A short helical stretch of alanines, leucines, valine and proline offers a binder few side chains to hydrogen-bond with. That is the chemical problem at this site on a BrnT family toxin from Azospirillum, where a mostly nonpolar surface runs on through a loop to a glutamate. The binder is a 65-residue miniprotein that faces the site with two helices.

Target sequence: MTHRWDPVKAALNLANHGVPFELAEVLFTGPVQEVTDIRRDYGEVRIQAYGRINGRLFQCVYTWRDDGRTRWIISFRKANKREERRYG

Starting binder sequence: NILTPRQRRLRRLIKAARKRVARLAQRVDDAKNDGRVTERQKRRAMRNLKRASRYLRRLILEQLQ

This is the structural model for those sequences.
């Protein structure tokens, strides 16, 4: 399993959310809850993964590439209060 | 709750680094659609962005110590 991304998107996510996309390697080694939103896909299927890193809940959004061998990371941020209630 | 002088300096550095990363990311995006920009110039813009992002990441990780 490989994690990859657009370097420009990763830089913007880091600047906006303070979360490096490299943390995907850590997130996906632990338990995650995943939600697939196929109704919003006008060009790709997006998956919202919720998991904890050092006790904090995060949301990582990705899409599959390379026949399911690569997670292409789209966004990565700390979960909000509603998400903590639902997925925490 | 009370920031040390080191923590306050680090917050200032992070704020500046976030702005620089955003500007460099915009320059990379602008270069994609500008036919006057050479491939060498595009590669340099990407290198600058990646370097700035590595610096910002290092500062953020230091803040967590």
């Amino acid at each position: 399993m490989t994690h990859r991304w657009d370097p420009v998107k990763a830089a913007l996510n880091l600047a906006n959310h303070g979360v490096p996309f490299e943390l995907a390697e850590v997130l996906f080694t632990g338990p995650v809850q995943e939600v697939t939103d196929i109704r919003r896909d006008y060009g790709e299927v997006r998956i919202q993964a919720y998991g904890r890193i050092n006790g904090r809940l995060f949301q990582c959004v990705y899409t599959w590439r390379d026949d399911g061998r690569t997670r292409w990371i789209i966004s990565f941020r700390k979960a909000n209060k509603r998400e903590e209630r639902r997925y925490g | 709750n009370i920031l040390t002088p080191r923590q306050r300096r680090l917050r200032r550095l992070i704020k500046a680094a976030r702005k620089r990363v955003a500007r460099l990311a915009q320059r990379v995006d602008d270069a994609k659609n500008d036919g006057r920009v050479t491939e060498r110039q595009k590669r340099r813009a990407m290198r600058n962005l990646k370097r700035a992002s590595r610096y910002l990441r290092r500062l953020i990780l230091e803040q967590l110590q």

Every structure here, and every gain, loss or tie, is computed rather than measured. Each step applies one or two replacements to the baseline, the best binder so far.

Step 1 is V21Y, in binder helix 1, where the valine rests against target A11 and A15. Scored the variant; predicted verdict: strongly detrimental. No reliable binding pose emerges, perhaps because a tyrosine ring cannot fit where the helices approach so closely. V21 stays.

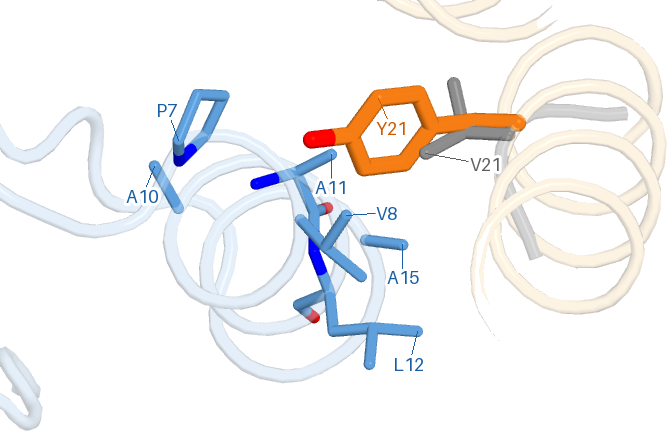
V21Y overlaid on the earlier pose near target A11 and A15, with the old side chain gray, the new one orange and target residues blue. Only one of the repeated predictions is pictured each time, with dashes for its possible hydrogen bonds; the text follows the consensus of the predictions, so the two can differ.

Step 2, A25L, moves one turn along helix 1 to an alanine that contacts target L12. The variant's predicted grip on the target is far looser than before. The model cannot place it with confidence, which suggests that leucine overfills a space suited to a methyl group.

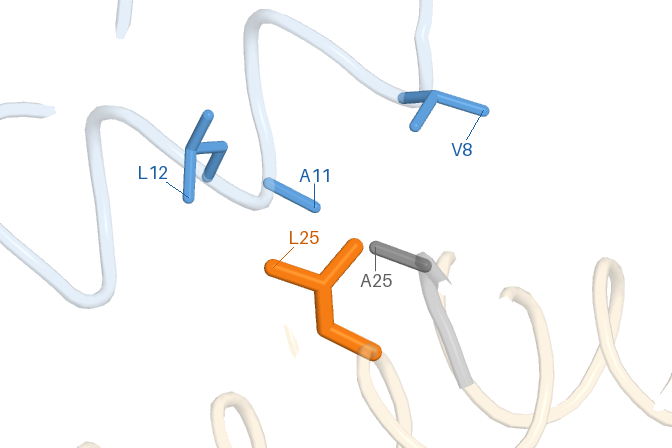
A25L with target V8, A11 and L12.

Step 3, A25R, puts a long, charged side chain in place of the same alanine against target L12. The variant is expected to bind far worse. Again the pose is uncertain. Since both a greasy and a charged residue fail, size is the likely common cause, and A25 stays.

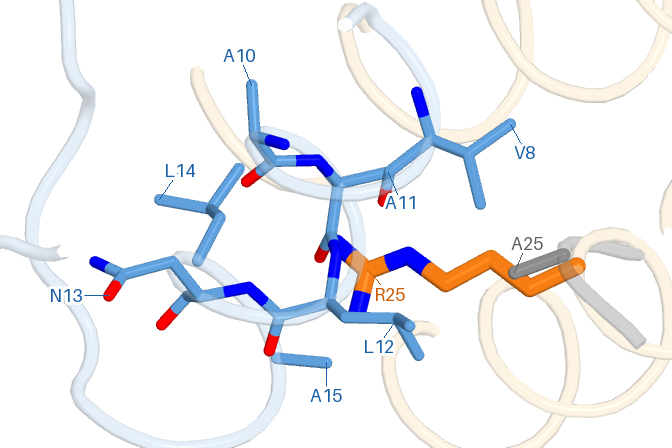
A25R overlaid on the earlier pose near target V8, A11, L12 and A15.

Step 4 is D29I, at a helix 1 aspartate that only grazes target V8. Benchmarked against the baseline, the variant ranks higher for predicted binding. Isoleucine now packs against V8, plausibly giving it a nonpolar partner in place of a carboxylate that is costly to shield from water. D29I enters the baseline.

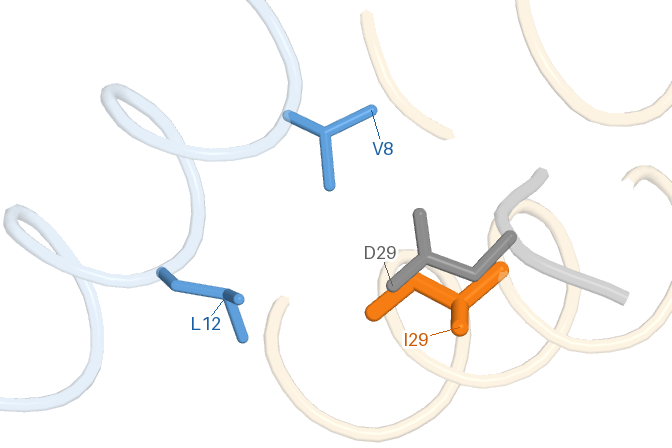
D29I with target V8 and L12.

Step 5, A25Y/L49I, changes the alanine facing target L12 and a helix 2 leucine lying against target V8 and A11. When the pair is introduced, the modelled complex is much weaker. No dependable pose results. Crowding at position 25 would fit the earlier steps, but the effect of L49I cannot be separated. Neither is kept.

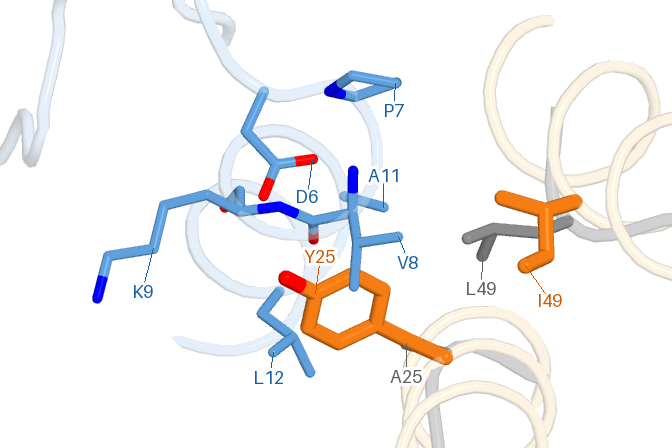
A25Y/L49I overlaid on the earlier pose near target V8, A11 and L12.

Step 6 is S53M, at a helix 2 serine in faint contact with target A11 and L14. Scored the variant; computed verdict: strongly detrimental. It has no trustworthy pose, so contacts cannot explain the loss. Adding nonpolar bulk here is apparently not enough.

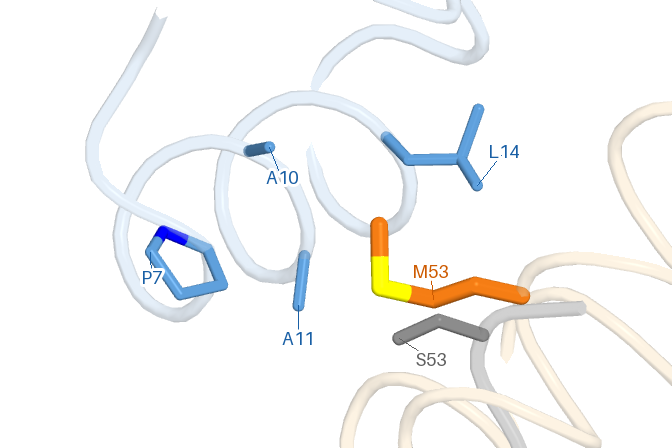
S53M with target P7, A10, A11 and L14.

Step 7, S53Y, replaces the same serine, which scarcely reaches target A11 and L14. The variant's predicted grip is far tighter than before. Tyrosine lies across target A10, A11 and L14 and hydrogen-bonds to target E22. A rigid ring with a polar tip probably suits this boundary between nonpolar and charged surface, and methionine offers neither feature. S53Y is carried forward.

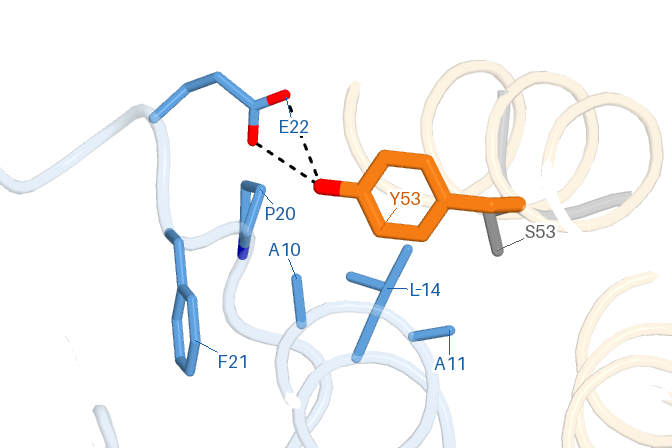
S53Y with target A10, A11, L14 and E22.

Step 8 is R18K, in helix 1, where arginine leans on target A15 and hydrogen-bonds to the backbone of target A15 and N16. The variant is expected to bind about equally. Lysine keeps the A15 contact without the hydrogen bonds, so these may add little net benefit. The baseline is unchanged.

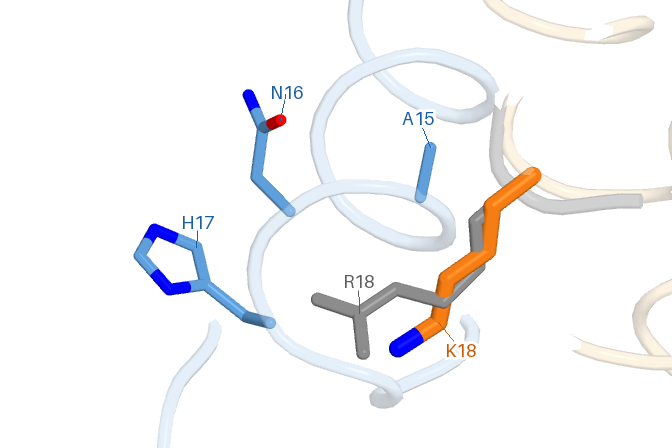
R18K with target A15, N16 and H17.

Step 9, Y53N/I60F, replaces the tyrosine spanning target A10, A11, L14 and E22, along with a helix 2 isoleucine touching target L14 and G18. Against the baseline, the variant ranks far lower for predicted binding. Its placement is unresolved. Asparagine may be too short to stand in for tyrosine, phenylalanine may crowd the target loop, or both. The pair is dropped.

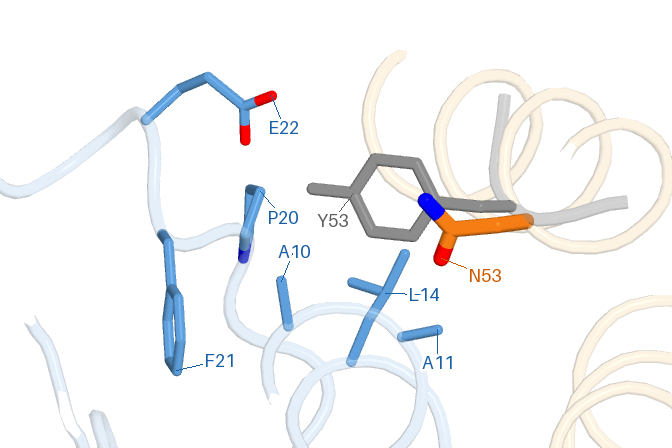
Y53N with target A10, A11, L14 and E22.

Step 10 is K50L, at a helix 2 lysine resting on target P7. With this replacement, the modelled complex is about as tight as before. Leucine only brushes P7, suggesting that close packing here matters little. K50 stays.

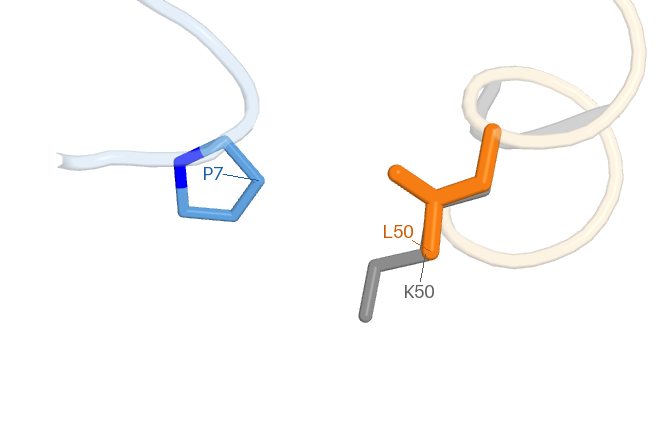
K50L with target P7.

Step 11, R18K/I60V, alters the arginine that reaches target A15 and N16 and the isoleucine against target L14 and G18. Scored the variant; predicted verdict: beneficial. Lysine again keeps only the A15 contact, valine lightly touches target L14, G18 and P20, and binder L56 loses its contact with target A15. Because R18K alone is neutral, the gain probably comes from I60V or the combination, although the thinner contacts do not explain it. Both replacements join the baseline.

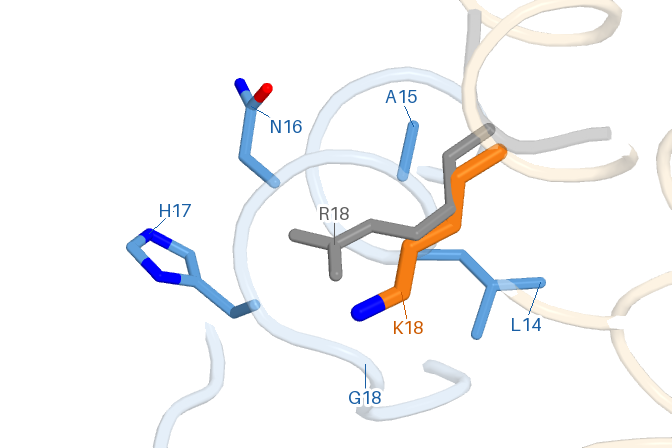
R18K with target L14, A15, N16 and G18.

Step 12 is K32N, at a helix 1 lysine that just reaches target V8. The variant's predicted grip is about the same as before. Asparagine makes no persistent contact with the target, consistent with a position at the fringe of the interface. K32 stays.

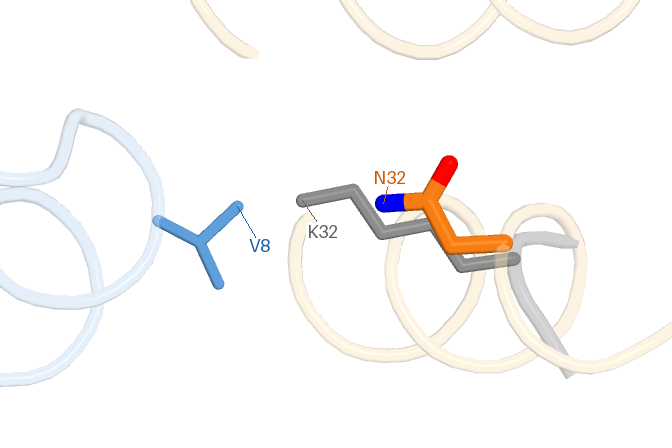
K32N with target V8.

Step 13, K32E/R57F, changes that lysine near target V8 and a helix 2 arginine that lies against target P20 and E22, forming a salt bridge with the latter. The variant is expected to bind worse. Glutamate finds no lasting partner, while phenylalanine keeps the packing but cannot pair with a charge. The lost salt bridge is a plausible cause, though the charge reversal at position 32 may contribute. Neither is kept.

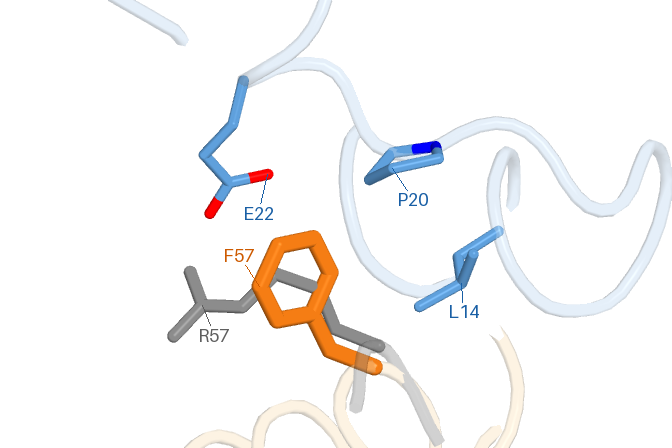
R57F with target L14, P20 and E22.

Step 14, V28Y/V60S, replaces a helix 1 valine seated on target V8 and the valine skimming target L14, G18 and P20. Benchmarked against the baseline, the variant ranks lower for predicted binding. Tyrosine still meets V8, and serine grazes L14 and G18. Elsewhere, binder L56 regains target A15 and binder L61 picks up target P20 and L23, while binder V21 and K50 lose target A15 and P7, respectively. This suggests that the binder shifts on the site, an effect either replacement could cause. The baseline holds.

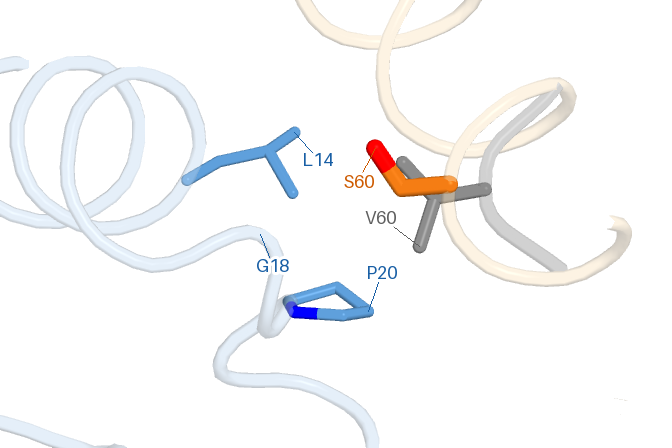
V60S with target L14, G18 and P20.

Step 15, V21I/Y53F, enlarges the valine facing target A11 and A15 and removes the hydroxyl from the tyrosine that covers target A10, A11 and L14 and bonds to E22. When both are introduced, the modelled complex is much weaker. No convincing pose is found. Losing the hydrogen bond and crowding position 21 would each fit earlier results, but this step cannot tell them apart. Both are discarded.

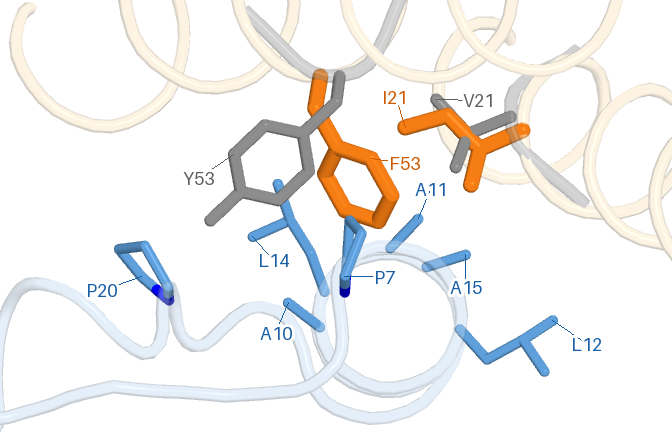
V21I/Y53F overlaid on the earlier pose near target A10, A11, L14 and A15.

Step 16 is K50M, at the lysine against target P7. Scored the variant; predicted verdict: inconsequential. Methionine preserves the contact, so, as with leucine, the positive charge seems dispensable. K50 stays.

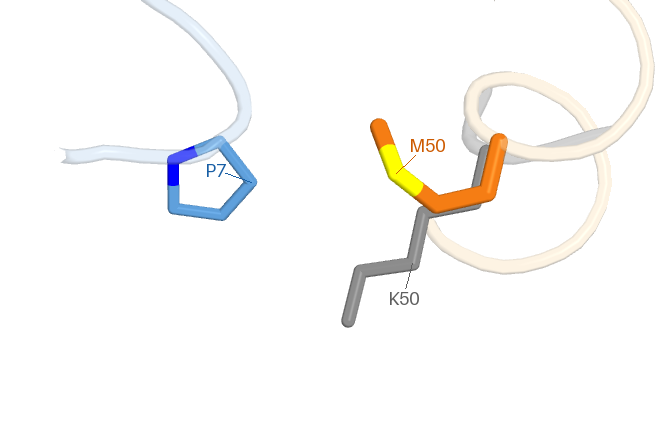
K50M with target P7.

The best design of the series is the step 11 baseline, R18K/D29I/S53Y/I60V relative to the start. It ranks far above the starting binder for predicted binding, and its interface is modelled with confidence.

Final binder sequence: NILTPRQRRLRRLIKAAKKRVARLAQRVIDAKNDGRVTERQKRRAMRNLKRAYRYLRRLVLEQLQ

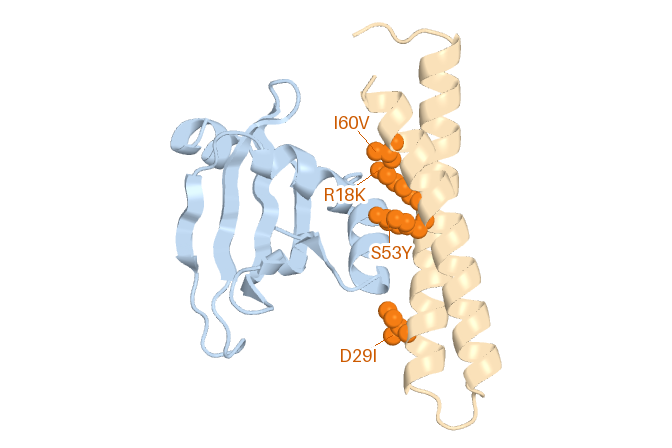
The whole final complex, with the target pale blue, the binder pale orange and the R18K/D29I/S53Y/I60V side chains as orange spheres.

The predictions favor a close, nonpolar fit along the target helix, with polar partners for target E22. On binder helix 1, that means compact V21 against target A11 and A15, small A25 against target L12, and aliphatic V28 and I29 around target V8. On helix 2, L49 covers target V8 and A11, and L56 meets target L14. Position 53 does best with tyrosine, whose ring spans the nonpolar patch while its hydroxyl reaches E22, and binder R57 adds a salt bridge to the same glutamate. Valine is favored at position 60, at least alongside K18, while positions 18, 32 and 50 tolerate the single replacements tried.

The predictions argue against tyrosine at position 21, large residues at 25 and methionine at 53. With less certainty, because the evidence comes from paired replacements, they also discourage giving up either polar link to target E22.